# Fitting a minibinder to a Tox-ART-HYD1 domain

The site on this bacterial Tox-ART-HYD1 domain-containing protein mixes positively charged side chains with nonpolar and aromatic ones, many of them in loops. A binder has to cover the greasy parts without stranding charges or backbone groups that would otherwise be solvated. All structures and binding effects here are model predictions, not experimental findings.

Target sequence: MDPLGLTTGGCGVTKSNKNILYHYTDDDGLAGILKSKEMRPSLKANNPKDARYGDGQYFTDIIPGTKTNAQLSRKFIRIPFLGDKFKNYIAVDVTGLDVVKGRDGVFVILNDGNLNINGRVVGFGVNE

Starting minibinder: QLSKKERKWLRFLERKIRKAAADPKKHAKYLRLRRTTEAYLANPKKISFYGAPPDDDDFDDDYD

The 64-residue binder met the target with two helices and a long tail. The helices gathered around target Arg74 and the loop from Arg78 to Leu82, while the tail reached toward target Tyr24, Tyr58 and Phe76. Each trial modified the running best, initially this design, and was compared with it.

## Trial 1: Y63R

Binder Tyr63, near the tail's end, rested on target Pro80. Variant Y63R was predicted to be strongly affinity-lowering and was dropped. No reliable pose emerged, so its contacts were unknown. The replacement may have removed a useful ring against the proline while bringing positive charge near target Arg74.

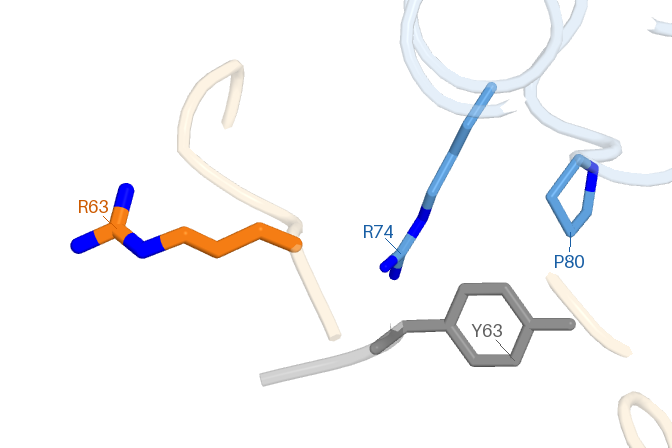
Y63R laid onto the earlier pose near target Arg74 and Pro80, with the old side chain gray, the new one orange and target residues blue. Here and below, any dashes link polar atoms that lie close in one sampled model; some don't hold up in repeat predictions, and the text doesn't count them.

## Trial 2: E6Q, P53N, F59Y, D61L

Binder Glu6, in the first helix, lay against target Phe81. In the tail, Pro53 touched target Arg103, Phe59 grazed target Arg74, and Asp61 formed a salt bridge with that arginine. Together, the replacements impaired predicted binding and were discarded.

Gln6 kept its contact and Tyr59 packed against target Arg74 and Arg78, but Asn53 made only glancing contacts and Leu61 made none that lasted. The lost salt bridge was a plausible cost, though it was not tested separately.

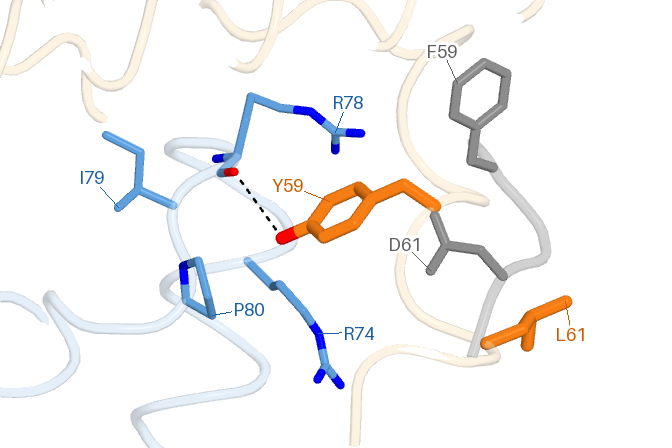
F59Y and D61L near target Arg74, Arg78, Ile79 and Pro80, with the old binder laid onto the new pose.

## Trial 3: K29A, A52T

Binder Lys29, in the second helix, had no stable target contact, and tail residue Ala52 only brushed its neighbors, including target Arg52 and Arg103. The pair seemed to leave predicted affinity about where it was, and the running best stood. Thr52 hydrogen-bonded to both arginines, while Ala29 remained unengaged. The new bonds may merely have replaced bonds to water.

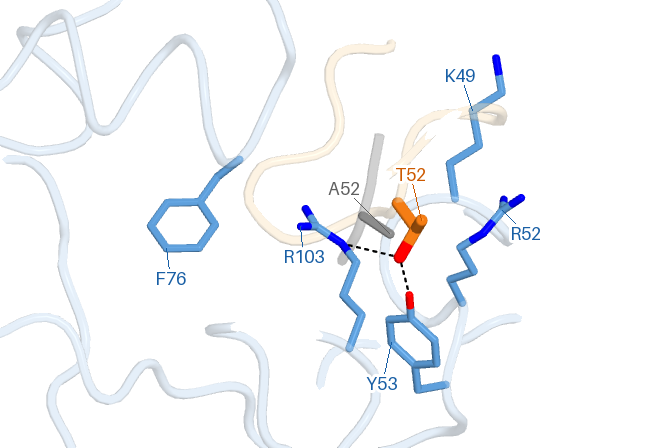
A52T among target Lys49, Arg52, Tyr53, Phe76 and Arg103.

## Trial 4: Y40L, F49Y

Binder Tyr40, in the second helix, spanned target Ile79, Phe81 and Leu82. In the tail, Phe49 leaned on target Lys85 and made a backbone hydrogen bond to target Asp50. The variant was modelled as affinity-lowering and set aside.

Leu40 reached only Ile79, and Tyr49 contacted target Ile77 and Lys85 but lost the hydrogen bond. Leucine may have been too small to cover the nonpolar patch, although either replacement could have been responsible.

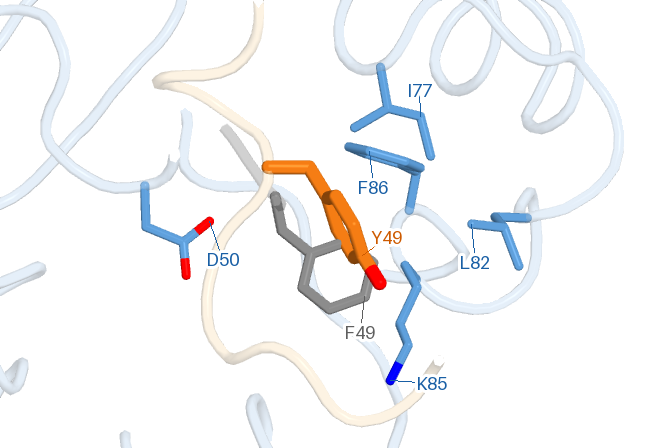
F49Y beside target Asp50, Ile77, Leu82, Lys85 and Phe86.

## Trial 5: W9Y, L41Q, F49S, F59R

Binder Trp9, in the first helix, covered target Arg74, Pro80 and Phe81. Leu41, in the second, skimmed target Phe81, while Phe49 engaged target Asp50 and Lys85, and Phe59 brushed target Arg74. This combination weakened computed binding and was not kept.

Tyr9 no longer reached Arg74, Ser49 kept the backbone bond but lost the Lys85 packing, and Gln41 and Arg59 found no steady partners. Binder Lys29 also ended up near Arg74. Reduced coverage and charge repulsion could both have contributed.

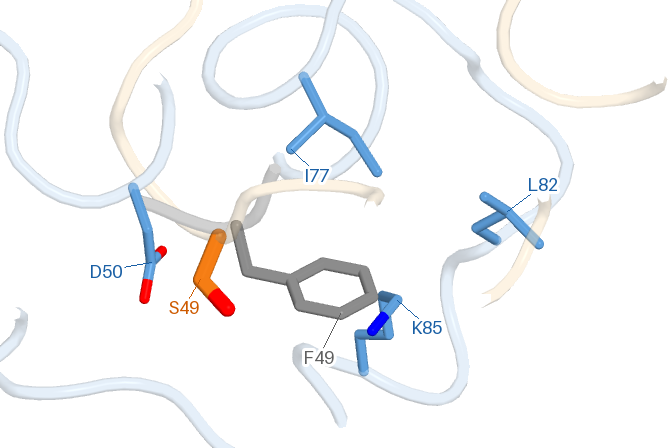
F49S near target Asp50, Ile77, Leu82 and Lys85.

## Trial 6: K29A, I47R, G51V, P54Q

Binder Lys29 had no lasting contact, whereas tail residue Ile47 sat on target Ile77 and Leu82. Gly51 and Pro54 touched the target only lightly, both near its Arg52. The replacements appeared to leave predicted affinity lower, so none carried forward.

The pose shifted. Val51 met target Phe76 and Phe86, and Gln54 bonded to the backbone of target Ile77, but Arg47 hardly engaged and binder Ser48 lost its hold on target Lys49. Placing a charge on a nonpolar patch, or adding bulk at the glycine, may have displaced the tail.

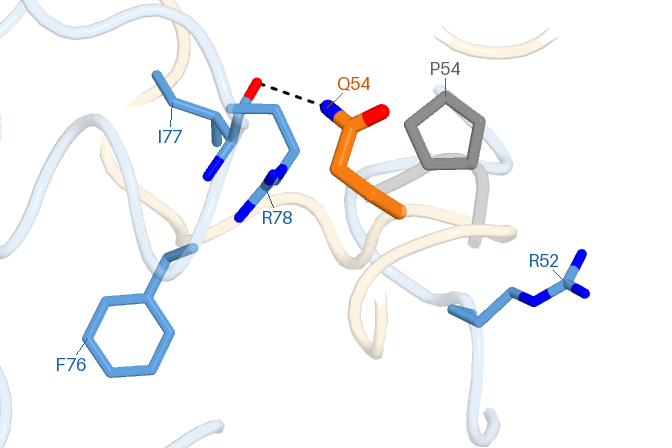
P54Q beside target Arg52, Phe76, Ile77 and Arg78.

## Trial 7: K29Y

Binder Lys29 still had no steady partner on the target. Variant K29Y was predicted to be affinity-enhancing and became the running best. Tyr29 hydrogen-bonded to target Arg74, an interaction that suits a tyrosine hydroxyl but not a positively charged lysine. Since alanine had brought no evident gain alongside A52T, the benefit probably came from what tyrosine added more than from removing the charge.

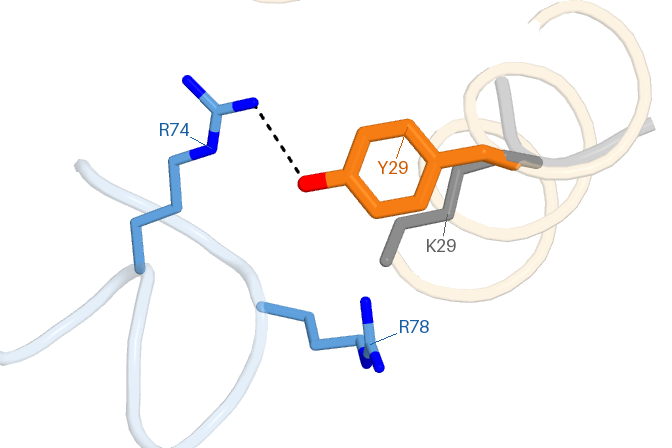
K29Y with target Arg74 and Arg78.

## Trial 8: Y40N, Y50R, P53T, D58W

Binder Tyr40 covered target Ile79, Phe81 and Leu82. In the tail, Tyr50 packed against target Tyr58 and Phe76 and bonded to the backbone of target Tyr24, while Pro53 and Asp58 grazed target Arg78. The set severely impaired predicted binding and was abandoned.

The model could not place the variant with confidence. Exchanging two well-packed rings for polar or charged groups was a likely cause, but no single replacement could be blamed.

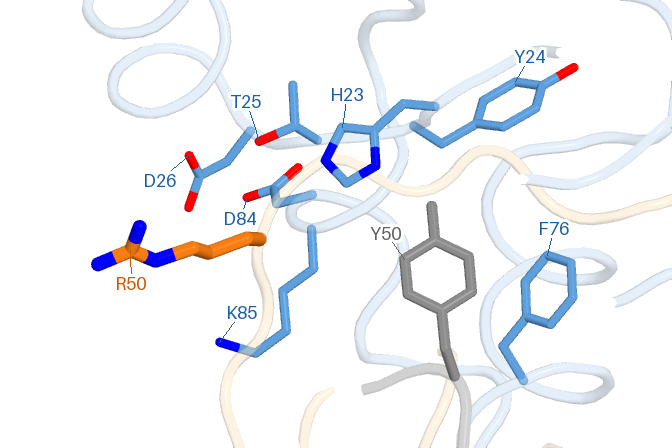
Y50R laid onto the earlier pose near target His23, Tyr24, Phe76 and Lys85.

## Trial 9: F49K, Y50W

Binder Phe49 lay against target Lys85 and Phe86, its backbone bonded to target Asp50. Binder Tyr50 held target Tyr24, Tyr58 and Phe76. The pair seemed to leave predicted affinity higher and gave the new running best.

Lys49 preserved the packing and bonded to the Tyr24 backbone. Trp50 gave up its predecessor's bond there but extended the packing to target Phe59 and Val106. Lysine's hydrocarbon stem and donor tip may have suited this spot, and the larger ring may have buried more surface, but their shares were unresolved.

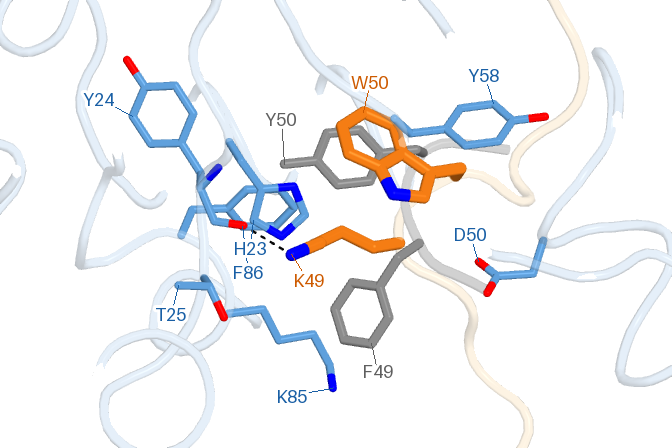
Y50W and F49K among target Tyr24, Asp50, Tyr58, Lys85 and Phe86.

## Trial 10: R32I, L33Y, W50Y, P54Q

In the second helix, binder Arg32 had no stable contact and Leu33 touched target Arg78. Binder Trp50 packed against target Tyr58, Phe59, Phe76 and Val106, and Pro54 against target Arg52 and Arg103. The variant was modelled as affinity-enhancing, and all four replacements carried forward.

Ile32 and Tyr33 both packed against Arg78. Tyr50 regained its bond to the target Tyr24 backbone, Gln54 bonded to the backbone of target Asp104, and binder Gly51 paired backbone to backbone with Phe76. Better enclosure of Arg78 and a better-seated tail could each have helped. Tryptophan at position 50 was evidently dispensable.

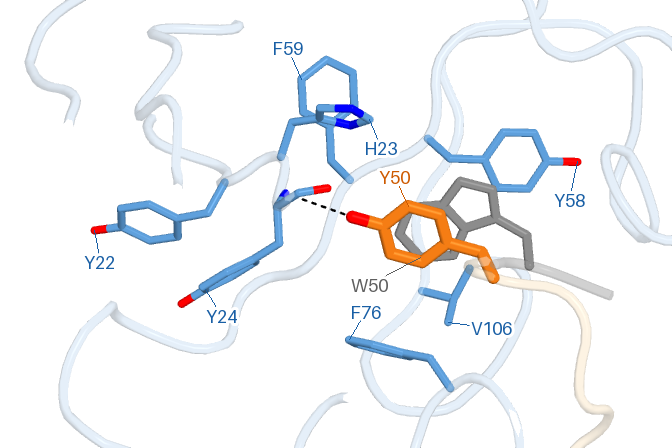
W50Y among target Tyr24, Tyr58, Phe59, Phe76 and Val106.

## Trial 11: K5R, K49E, A52L, P53K

Binder Lys5, in the first helix, touched target Phe81, and binder Lys49 engaged target Tyr24, Lys85 and Phe86. Binder Ala52 and Pro53 nestled against target Arg78, with backbone bonds from the alanine to target Phe76 and Arg103 and from the proline to Arg78. Predicted binding fell sharply with these replacements, and they were dropped.

Arg5 gained a bond to the Phe81 backbone, but Glu49 disengaged, and Leu52 and Lys53 lost their predecessors' backbone bonds. Glutamate could not donate a hydrogen bond as lysine had, and the longer side chains may have unseated the tail.

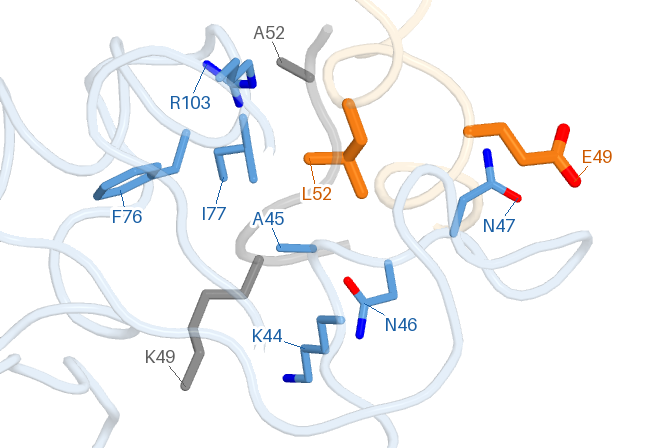
A52L and K49E with target Lys44, Asn47, Phe76, Ile77 and Arg103.

## Trial 12: Y33L

Binder Tyr33 lay against target Arg78. Restoring leucine appeared to leave predicted affinity lower, so tyrosine stayed. Leu33 still touched Arg78, but binder Gly51 and Ala52 lost their backbone bonds to target Phe76. This isolated a benefit of Tyr33, whose ring may have held the arginine in a position that let the tail settle.

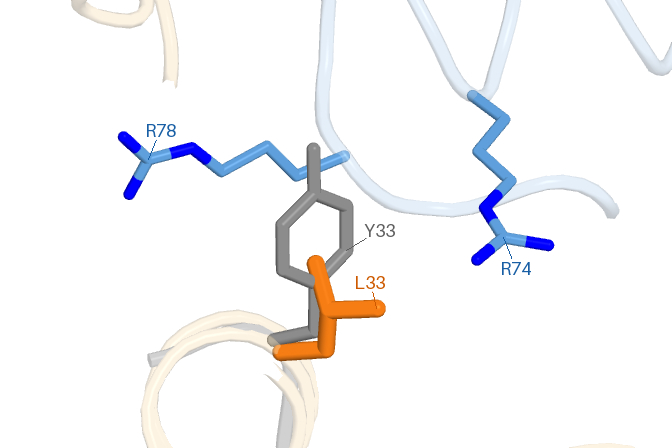
Y33L beside target Arg74 and Arg78.

## Trial 13: K4P, E6Q

In the first helix, binder Lys4 had no steady target contact and Glu6 touched target Phe81. The variant was predicted to be roughly affinity-preserving and was not adopted. Gln6 kept the contact, although binder Lys5 slipped off Phe81. Pro4 stayed clear of the target and was probably tolerated because proline fits near the start of a helix.

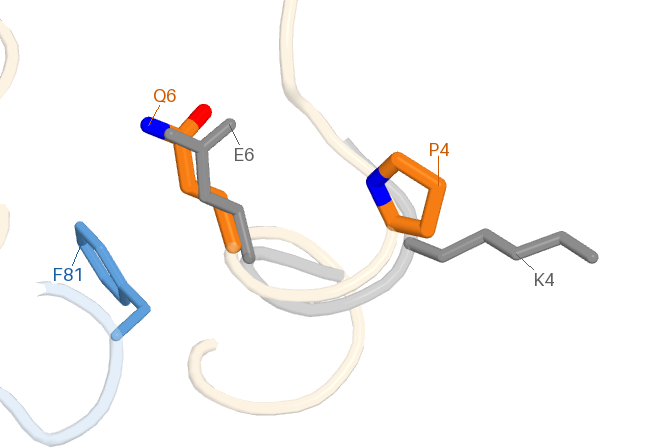
E6Q and K4P with target Phe81.

## Trial 14: E6I, Y63H

Binder Glu6 and Tyr63 rested on target Phe81 and Pro80, respectively. The pair impaired computed binding, leaving the running best unchanged. Both contacts survived, and binder Leu2 even reached Phe81, so the contacts did not explain the loss. Histidine may have been a poor substitute for tyrosine, but the isoleucine could not be excluded.

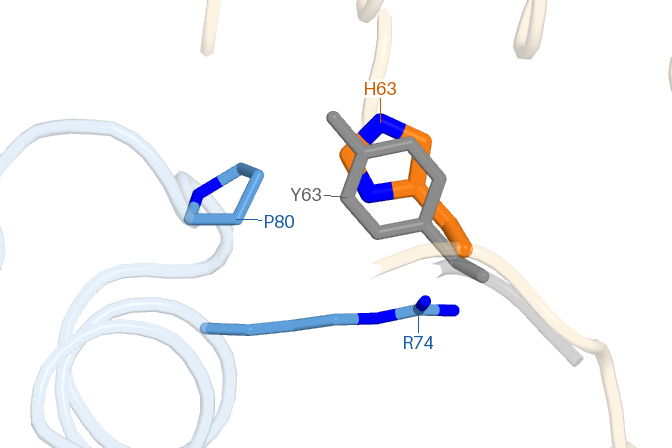
Y63H near target Arg74 and Pro80.

## Trial 15: E6Q

This replacement removed the charge from binder Glu6, which touched target Phe81. It seemed to leave predicted affinity essentially where it was, and glutamate was retained. Gln6 packed similarly, while binder Lys5 again lost contact. Neither the charge nor that lysine contact appeared important, making E6Q an unlikely cause of the loss in trial 2.

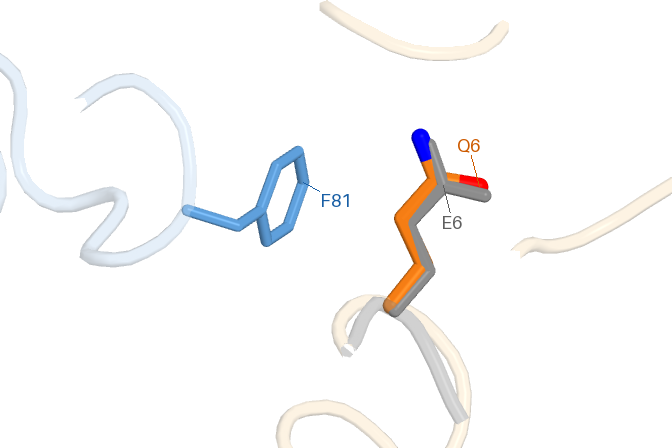
E6Q next to target Phe81.

## Trial 16: Q54P, Y63F

Binder Gln54 packed against target Arg103 and bonded to the backbone of target Asp104, while binder Tyr63 sat on target Pro80. The variant was modelled as strongly affinity-lowering and discarded.

Phe63 kept its packing. Pro54 retained Arg103 but exchanged the Asp104 bond for one to target Arg78, and binder Gly51 and Ala52 lost their pairing with target Phe76. Proline may have constrained the tail unfavorably here, though the missing tyrosine hydroxyl could also have mattered.

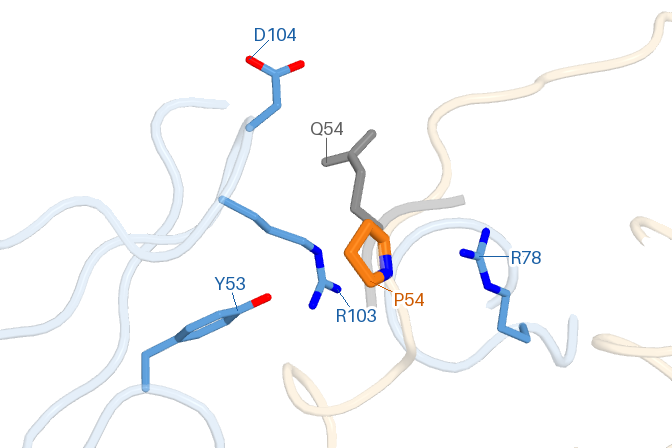
Q54P among target Tyr53, Arg78, Arg103 and Asp104.

## Trial 17: A22G

Binder Ala22, in the loop between the helices, had no steady target contact. A22G did not appreciably move predicted binding and was not kept. Gly22 was equally unengaged, and its distance from the interface probably explained the tolerance.

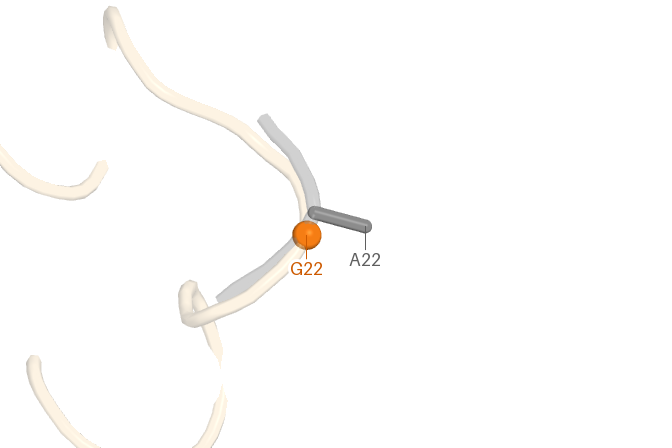
A22G, with no target residue close enough to be drawn.

## The resulting design

The overall best came from trial 10 and differed from the start by K29Y, R32I, L33Y, F49K and P54Q. It was predicted to bind far better, with a confidently modelled interface.

Final sequence: QLSKKERKWLRFLERKIRKAAADPKKHAYYLIYRRTTEAYLANPKKISKYGAPQDDDDFDDDYD

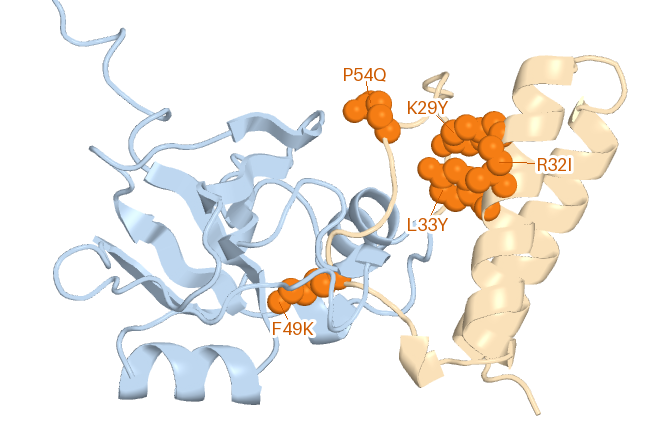
The whole final complex, with the target pale blue, the binder pale orange and side chains that differ from the start as orange spheres.

## What this target wants from a binder

The predictions favored tyrosines beside the target's arginines, with binder Tyr29 bonding to Arg74 and binder Tyr33 packing against Arg78. Both were supported by single replacements, as was keeping Tyr63 over arginine at target Pro80. Binder Asp55 and Asp61 supplied salt bridges to Arg78 and Arg74, respectively.

Grouped replacements suggested, less firmly, broad rings at binder positions 9 and 40 over the target's Ile79 to Leu82 loop, and nonpolar side chains at 32 and 47. In the tail, they favored lysine at 49, an aromatic ring at 50, compact residues from 51 to 53 that let the backbone pair with target Phe76, and glutamine at 54 once that pairing was in place.

The predictions argued against shrinking the aromatic anchors, placing charges on nonpolar patches, putting an acid at binder position 49 or crowding the tail. The replacements tried at binder positions 4 and 22, and glutamine at 6, made little difference.